# Shaping a nanobody against a ribonucleotide reductase activator

The surface this nanobody covers is made mostly of loops, with a hydrophobic patch bordered by acidic side chains. It belongs to the anaerobic ribonucleoside-triphosphate reductase-activating protein from Bacillaceae. All structures and binding effects described here are computed, not measured.

Target sequence: MTALNVAGVYHDSISNGEGWRSVLFVSGCPHRCKGCHNPNTWQQEFGSPYNEEEVFEQLTDNELLDGVTFSGGEPFLYTETLLPLARKIKEKGLNIWVYTGYVWEELLEHAENDLCTHQFLETIDVLVDGRFEIQKKDPSLKFRGSRNQRIIDVKASIKEGVLIELEE

Starting nanobody: EVQLVESGGGLVQPGGSLTLSCAASGFTFSTYWLAWYRQAPGKKRELVAYIRDNGYTKYMKSVKGRFTISRDNAKNSVYLQMNSLRAEDTAVYYCAAFRYSGMEEYWGQGTLVTVSS

Computed backbone of the complex, before any changes:
């Protein structure tokens, strides 16, 4: 079992998804993208041990929030651990954005064989997929660092059976 | 150098009004979201109101209808009009600016508002 360490909680973000958001930065990232903004999160042991109740309280301690973002290292390494947290966030009426270095197609394939991944995907409103690629870096992009990344409406994509992207 | 400078704080009686101002320099003001926070003695800093670059506003429940956040991009300034002030509004008020791309945030030094008889 891979233990989740919290790299940090950022309370007031407008750059990690649409609206006013809290951000959970997890540790542990297999992607190790060149030029990564969070290289400390490559190491799983970075940060502090995860506690669901404490993290939930930290993430939701603001009545003006629109939602919560999971980012940092790679959130999809921790779908079993994050699923109950994601459900509590949704029960509060908050939307969920997730940043991942995987691509949508990879996650769908994994979800066919892993119930936790499937259920975690179902809690997500918006997924920003794809690895940061320094050669495609574009500072003018909203909510993504490089042109290869996509902003995906997860609920619409599941419903329609095809990938549906949100406009910038 | 980025600067946010608050002014307009002071002592006011319950039911009174104050206007807080925050003058900004050193960044492209019009592309940032602006916010007012406050911190009362012994309490955590809390988000009071924010205004997006497009003018959308949101308020905490206890101040909605009494406080108005506004911005003047020509003057690089954000304001908080506080009406019907209560003792519980006593706090240091901070101006903050947030960039919607990146994780840049800037904070002012704070201005004290005291609501007392």
């Amino acid at each position: 079992m891979t233990a989740l360490n919290v790299a940090g909680v950022y309370h007031d973000s407008i750059s990690n998804g649409e609206g006013w958001r809290s951000v959970l930065f997890v540790s542990g990232c297999p992607h190790r993208c060149k030029g990564c903004h969070n290289p400390n999160t490559w190491q799983q042991e970075f940060g502090s041990p995860y506690n669901e109740e404490e993290v939930f309280e930290q993430l939701t301690d603001n009545e003006l929030l629109d939602g919560v973002t999971f980012s940092g290292g790679e959130p999809f390494l921790y779908t079993e651990t994050l699923l109950p947290l994601a459900r509590k966030i949704k029960e509060k009426g908050l939307n969920i954005w997730v940043y991942t270095g995987y691509v949508w197609e990879e996650l769908l394939e994994h979800a066919e064989n892993d119930l936790c991944t499937h259920q975690f995907l179902e809690t997500i409103d918006v997924l920003v997929d794809g690895r940061f690629e320094i050669q495609k870096k574009d500072p003018s992009l909203k909510f993504r660092g490089s042109r290869n990344q996509r902003i995906i409406d997860v609920k619409a994509s599941i419903k329609e059976g095809v990938l549906i992207e949100l406009e910038e | 150098e980025v600067q946010l400078v608050e002014s307009g704080g002071g002592l006011v009686q319950p039911g009174g009004s104050l206007t807080l101002s925050c003058a900004a320099s050193g960044f492209t003001f019009s592309t940032y979201w602006l916010a007012w926070y406050r911190q009362a003695p012994g309490k955590k800093r809390e988000l009071v109101a924010y205004i997006r670059d497009n003018g959308y506003t949101k308020y905490m429940k206890s101040v909605k209808g009494r406080f108005t956040i506004s911005r003047d991009n020509a003057k690089n300034s954000v304001y908080l009009q506080m009406n019907s002030l209560r003792a519980e509004d006593t706090a240091v008020y901070y101006c903050a600016a947030f960039r919607y791309s990146g994780m840049e945030e800037y904070w002012g030094q704070g201005t004290l508002v005291t609501v007392s008889s």

Numbering runs sequentially along each chain and follows no antibody scheme. The target's patch consists of I14, W20 and L64, with D12, E18, D61 and D66 around it. All three of the binder's CDR loops meet this surface, as does part of its framework. Each mutant is built from and compared with the incumbent, the best design so far.

## CDR3 and its partners around the hydrophobic patch

What happens when F98L and G102S enter CDR3 together? Predicted affinity is higher, and this mutant becomes the incumbent. The smaller leucine still rests against target I14 and W20 but gives up the phenylalanine's contact with target D12. Serine keeps the backbone hydrogen bond that glycine makes to target S15, and the binder's neighboring M103 now reaches target F25. Neither replacement can be credited on its own.

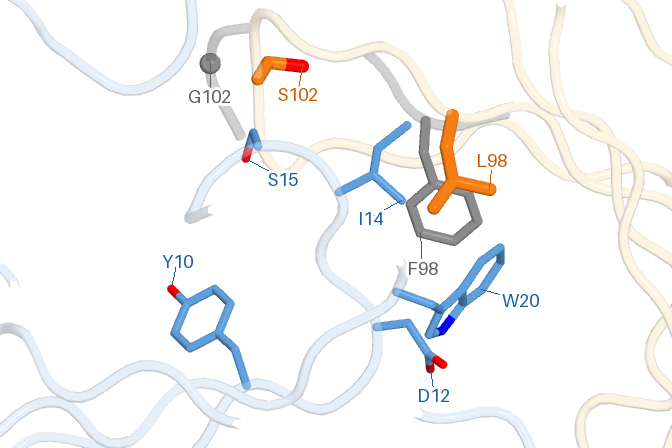
F98L and G102S are shown with old side chains in gray, new ones in orange, and target Y10, D12, I14, S15 and W20 in blue. These views use one predicted model apiece and draw its polar contacts as dashes; the text counts only contacts that most of the models share.

How does W33Y fare alongside M103I? The pair is predicted to diminish binding sharply, and the mutant cannot be placed reliably on the target. In the incumbent, W33 of CDR1 spreads over target I14, G19 and W20, while M103 lies against target Y10 and F25. A smaller ring and a shorter, branched chain may cover these surfaces poorly, but either could be responsible.

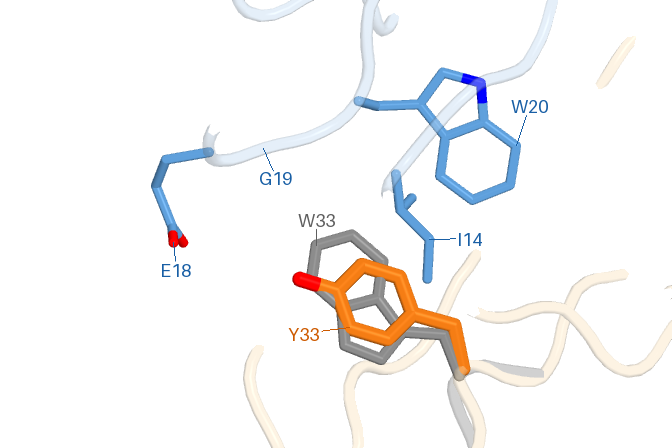
W33Y is laid onto the earlier design's pose beside target I14, E18, G19 and W20.

What about Y50V with S102T? Predicted affinity is far lower, with no trustworthy model of the complex. The incumbent's Y50, in CDR2, sets its ring against target W20 and L64 and hydrogen-bonds to target D66. Valine has neither that reach nor a hydroxyl, while threonine adds a branch where the binder's backbone meets target S15. Their effects cannot be separated.

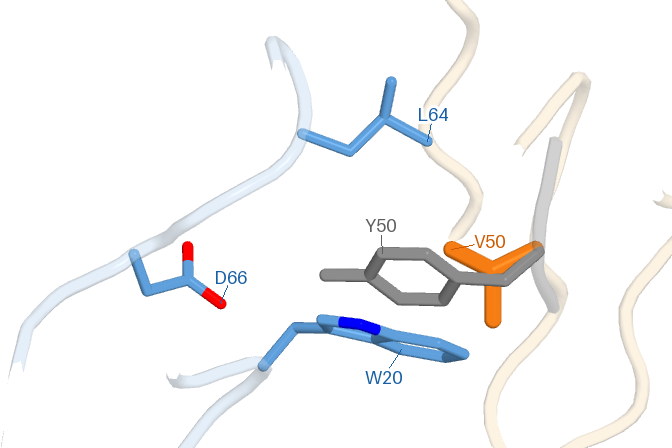
Y50V is overlaid on the earlier design's pose with target W20, L64 and D66.

What does S102I do alone? It is predicted to diminish binding. The backbone hydrogen bond to target S15 disappears, isoleucine finds no lasting partner, and binder M103 loses touch with target F25. A side chain can influence a backbone contact, here perhaps by changing the shape of the loop.

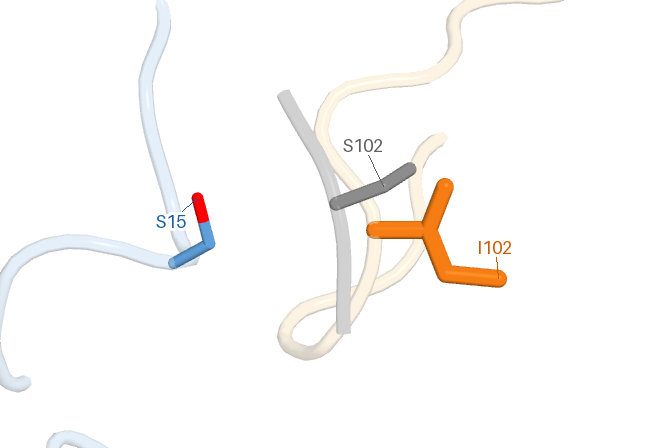
S102I is shown beside target S15.

How does the combination of Y50F and S102R compare? Its predicted affinity is much lower, and its position on the target is uncertain. Phenylalanine retains the ring but lacks the hydroxyl that bonds to target D66, and arginine puts a long, charged chain where a small serine meets target S15. With both changed, this mutant does not reveal what the hydroxyl alone is worth.

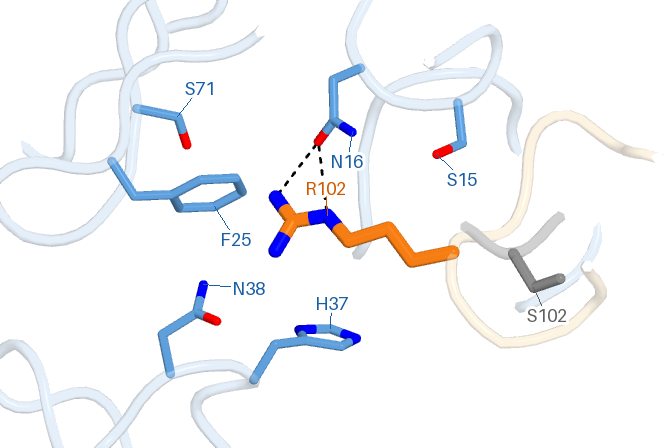
S102R appears with target S15, N16, F25, H37, N38 and S71.

What follows from M103F in CDR3? Predicted affinity is lower. Methionine touches the target's strand residues Y10 and F25, whereas phenylalanine keeps Y10 and exchanges F25 for N16. A flexible chain may fit against these aromatic residues more easily than a rigid ring does.

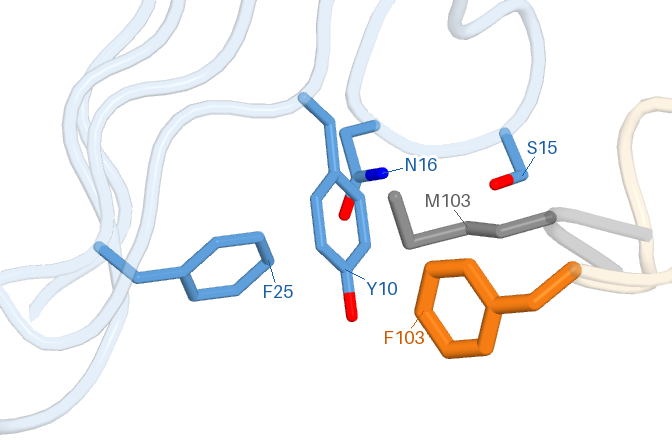
M103F is shown among target Y10, S15, N16 and F25.

## The acidic border and the CDR3 loop

What is the effect of R52H in CDR2? It is predicted to diminish binding severely, and no dependable bound arrangement emerges. The incumbent's arginine forms salt bridges with target E18 and D66. Histidine is shorter and mostly uncharged at neutral pH, so it probably cannot stand in for arginine between these acids.

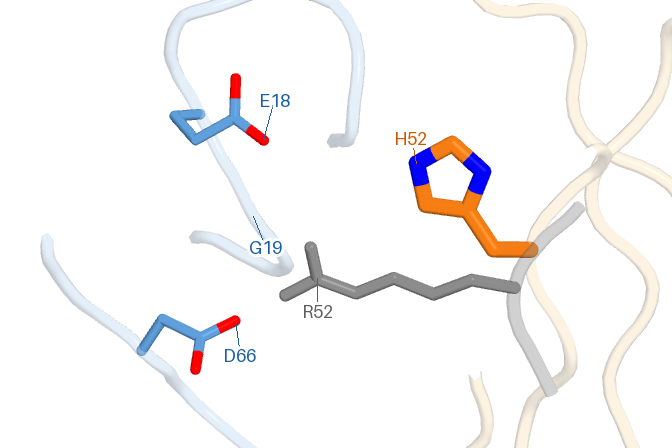
R52H is shown with target E18, G19 and D66.

How does CDR3 respond to S102P? The mutant has lower predicted affinity. Proline, which restricts the backbone and has no amide hydrogen, loses the bond to target S15 and makes no stable contact in its place. Binder Y100 picks up a contact with that serine, but L98 lets go of target I14 and M103 of target F25, suggesting a disturbance that spreads along the loop.

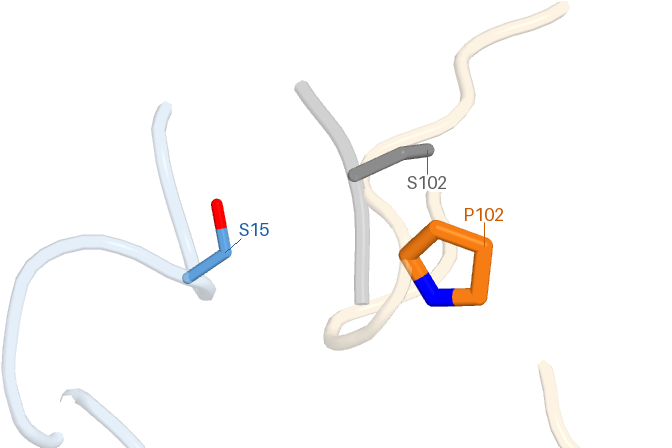
S102P appears next to target S15.

Does R99L make a difference? Predicted affinity is essentially unchanged, so the incumbent stays. Arginine and leucine alike only graze target I14 and S15 from this CDR3 position. In the binder's framework, L47 gains a contact with target N62 and M60 with target E63, but these additions bring no evident advantage.

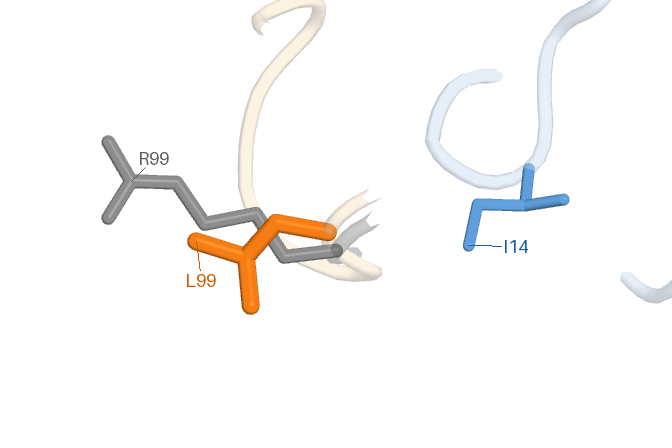
R99L is shown near target I14.

And what of S102A? This replacement is predicted to diminish binding. Although alanine removes only a hydroxyl, the backbone bond to target S15 is lost, along with the contact between binder M103 and target F25. Bulk alone therefore cannot explain the results at this position. Serine may favor a local shape that alanine, isoleucine and proline do not, and that flexible glycine can partly adopt.

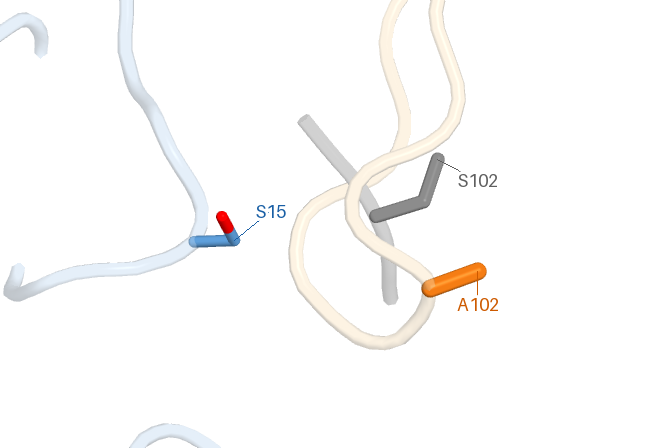
S102A is drawn with target S15.

What results from pairing R52N with L98I? Predicted affinity is far lower, and the complex cannot be modelled with confidence. Asparagine lacks the charge and length with which arginine engages target E18 and D66. Isoleucine stays hydrophobic but branches closer to the backbone than the leucine lying against target I14 and W20. The R52H result makes the missing arginine a plausible cause, though L98I may contribute.

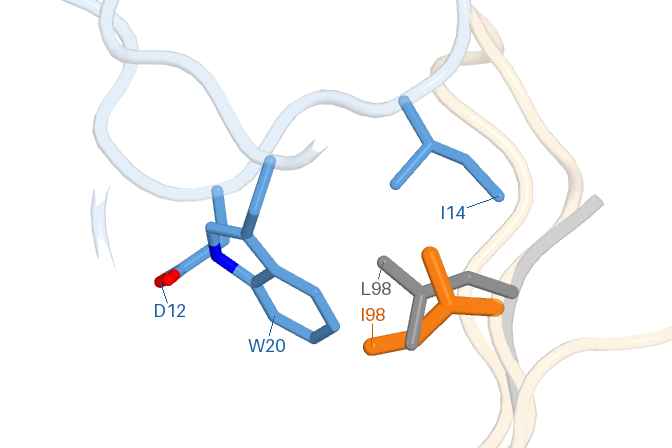
L98I is laid onto the earlier design's pose beside target D12, I14 and W20.

How does Y100L in CDR3 compare with the incumbent? Predicted binding is about the same, and the replacement is not kept. Tyrosine leans on target K142 and F143, while leucine settles against target I14 instead. One packing arrangement seems to compensate for the other.

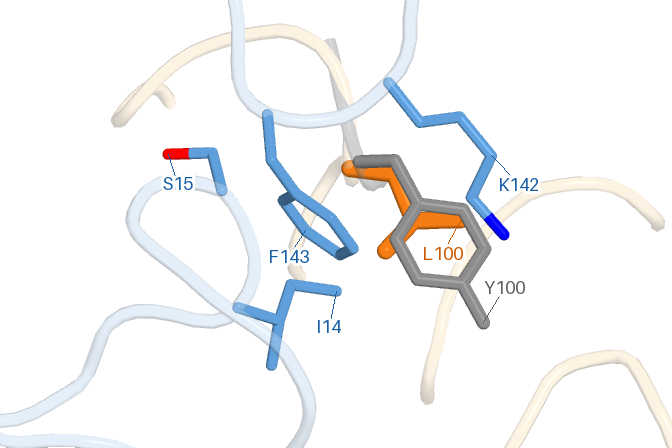
Y100L is shown with target I14, S15, K142 and F143.

## CDR2 and the target loop carrying L64 and D66

What do R52Y and Y59D do together? They are predicted to diminish binding greatly, leaving no reliable placement on the target. Tyrosine cannot reproduce arginine's salt bridges to target E18 and D66. Binder Y59 only brushes target L64, but aspartate there adds negative charge near an already acidic surface. Both replacements could worsen the charge match, and their shares are unknown.

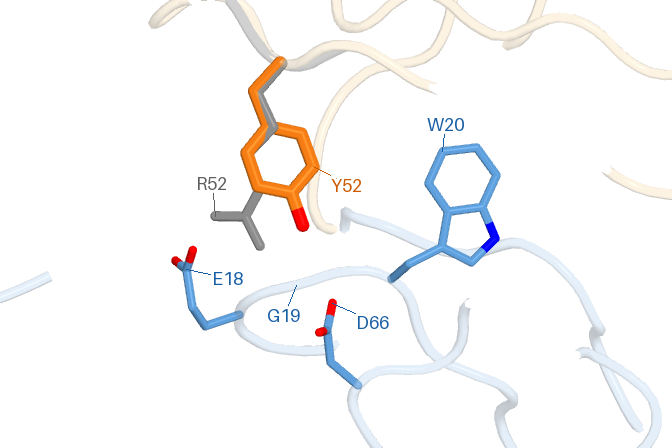
R52Y is overlaid on the earlier design's pose with target E18, G19, W20 and D66.

How does Y50I fare by itself? Predicted affinity is much lower, and the model settles on no convincing complex. Isoleucine is hydrophobic, but it offers neither tyrosine's flat ring for target W20 and L64 nor its hydrogen bond to target D66. Hydrophobic character alone appears insufficient here.

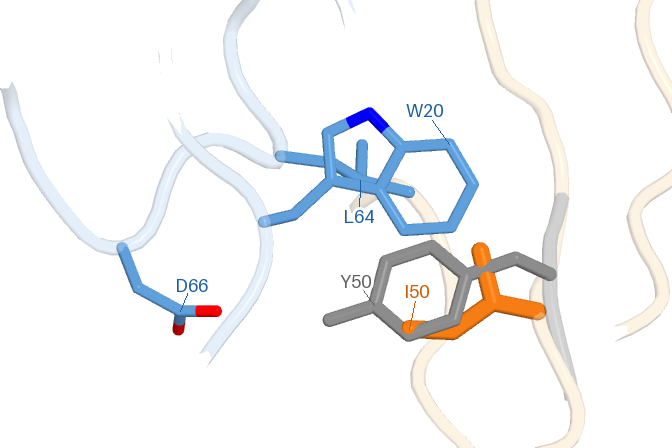
Y50I appears with target W20, L64 and D66.

What happens with Y50P at the same position? Predicted affinity is lower, though the drop is smaller than with isoleucine. Proline still touches target W20 but loses tyrosine's contacts with target L64 and D66, while binder L47 gains one with target N62. The losses are consistent with the decline, but the contacts do not explain why proline is tolerated better than isoleucine.

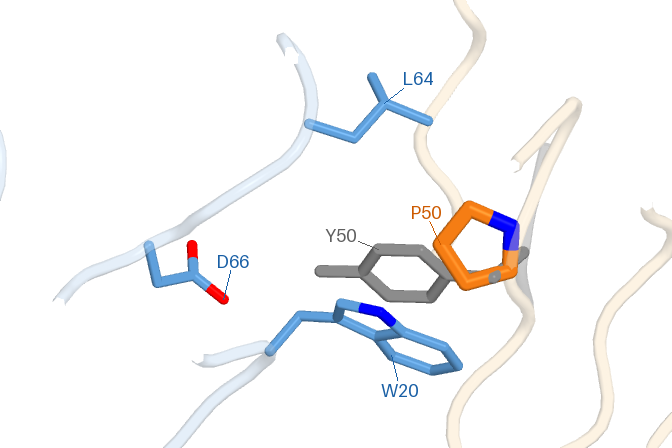
Y50P is shown beside target W20, L64 and D66.

## The flanks of CDR3

What does R99S bring? It is predicted to boost binding, and the mutant becomes the incumbent. Serine, like arginine, makes only glancing contact with target I14 and S15, so direct contacts do not account for the gain. Nor is removing the charge a sufficient explanation, since R99L does that without benefit. A small polar residue may simply suit the loop better.

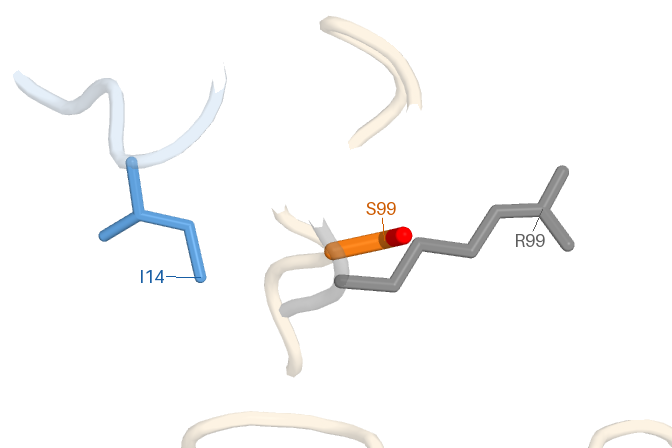
R99S is drawn near target I14.

With S99 in place, what is the effect of E105A? Predicted affinity is higher, and the replacement is carried forward. The binder's glutamate sits close to target D12, putting negative charges side by side, whereas alanine makes no persistent contact with the target. The gain probably comes from relieving that repulsion.

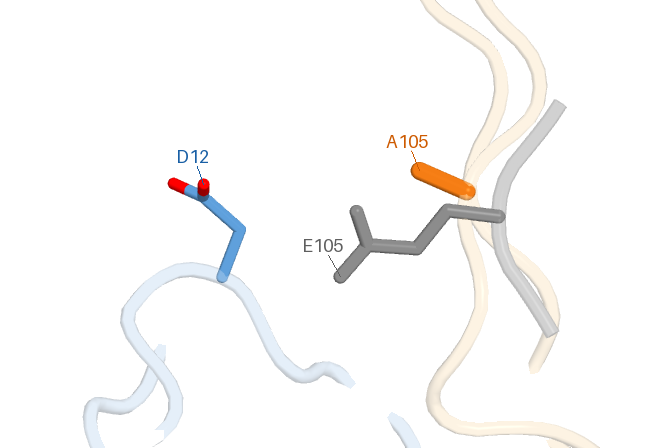
E105A is shown with target D12.

## The interface as a whole

The best design carries F98L, R99S, G102S and E105A, all in CDR3, and its predicted affinity is far higher than that of the starting nanobody. Its interface is modelled with confidence.

Best design: EVQLVESGGGLVQPGGSLTLSCAASGFTFSTYWLAWYRQAPGKKRELVAYIRDNGYTKYMKSVKGRFTISRDNAKNSVYLQMNSLRAEDTAVYYCAALSYSSMEAYWGQGTLVTVSS

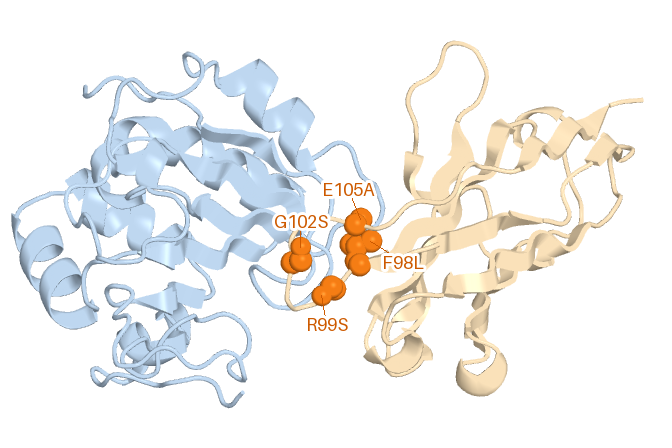
The whole final complex shows the target in pale blue and the binder in pale orange, with side chains that differ from the start as orange spheres.

What does this target want from a binder? The predictions favor hydrophobic cover for its central patch, with positive or hydrogen-bonding groups facing the surrounding acids. Binder W33, A35, L47, Y50 and L98 gather around target W20. At the border, binder R52 pairs with target E18 and D66, binder K58 with target D66, and binder K44 with target D61, while binder Y37 hydrogen-bonds to target D12. Single replacements argue most strongly for tyrosine at 50 and arginine at 52. The case for the others rests on modelled contacts or paired replacements.

In CDR3, the predictions favor serine at 99, serine at 102 with its backbone bonded to target S15, and flexible methionine at 103 against target Y10 and F25. Position 100 accepts either tyrosine or leucine, and 105 does better with small, neutral alanine. The changes to avoid are giving up Y50 or R52, putting alanine, isoleucine or proline at 102 or phenylalanine at 103, and placing a negative charge beside target D12.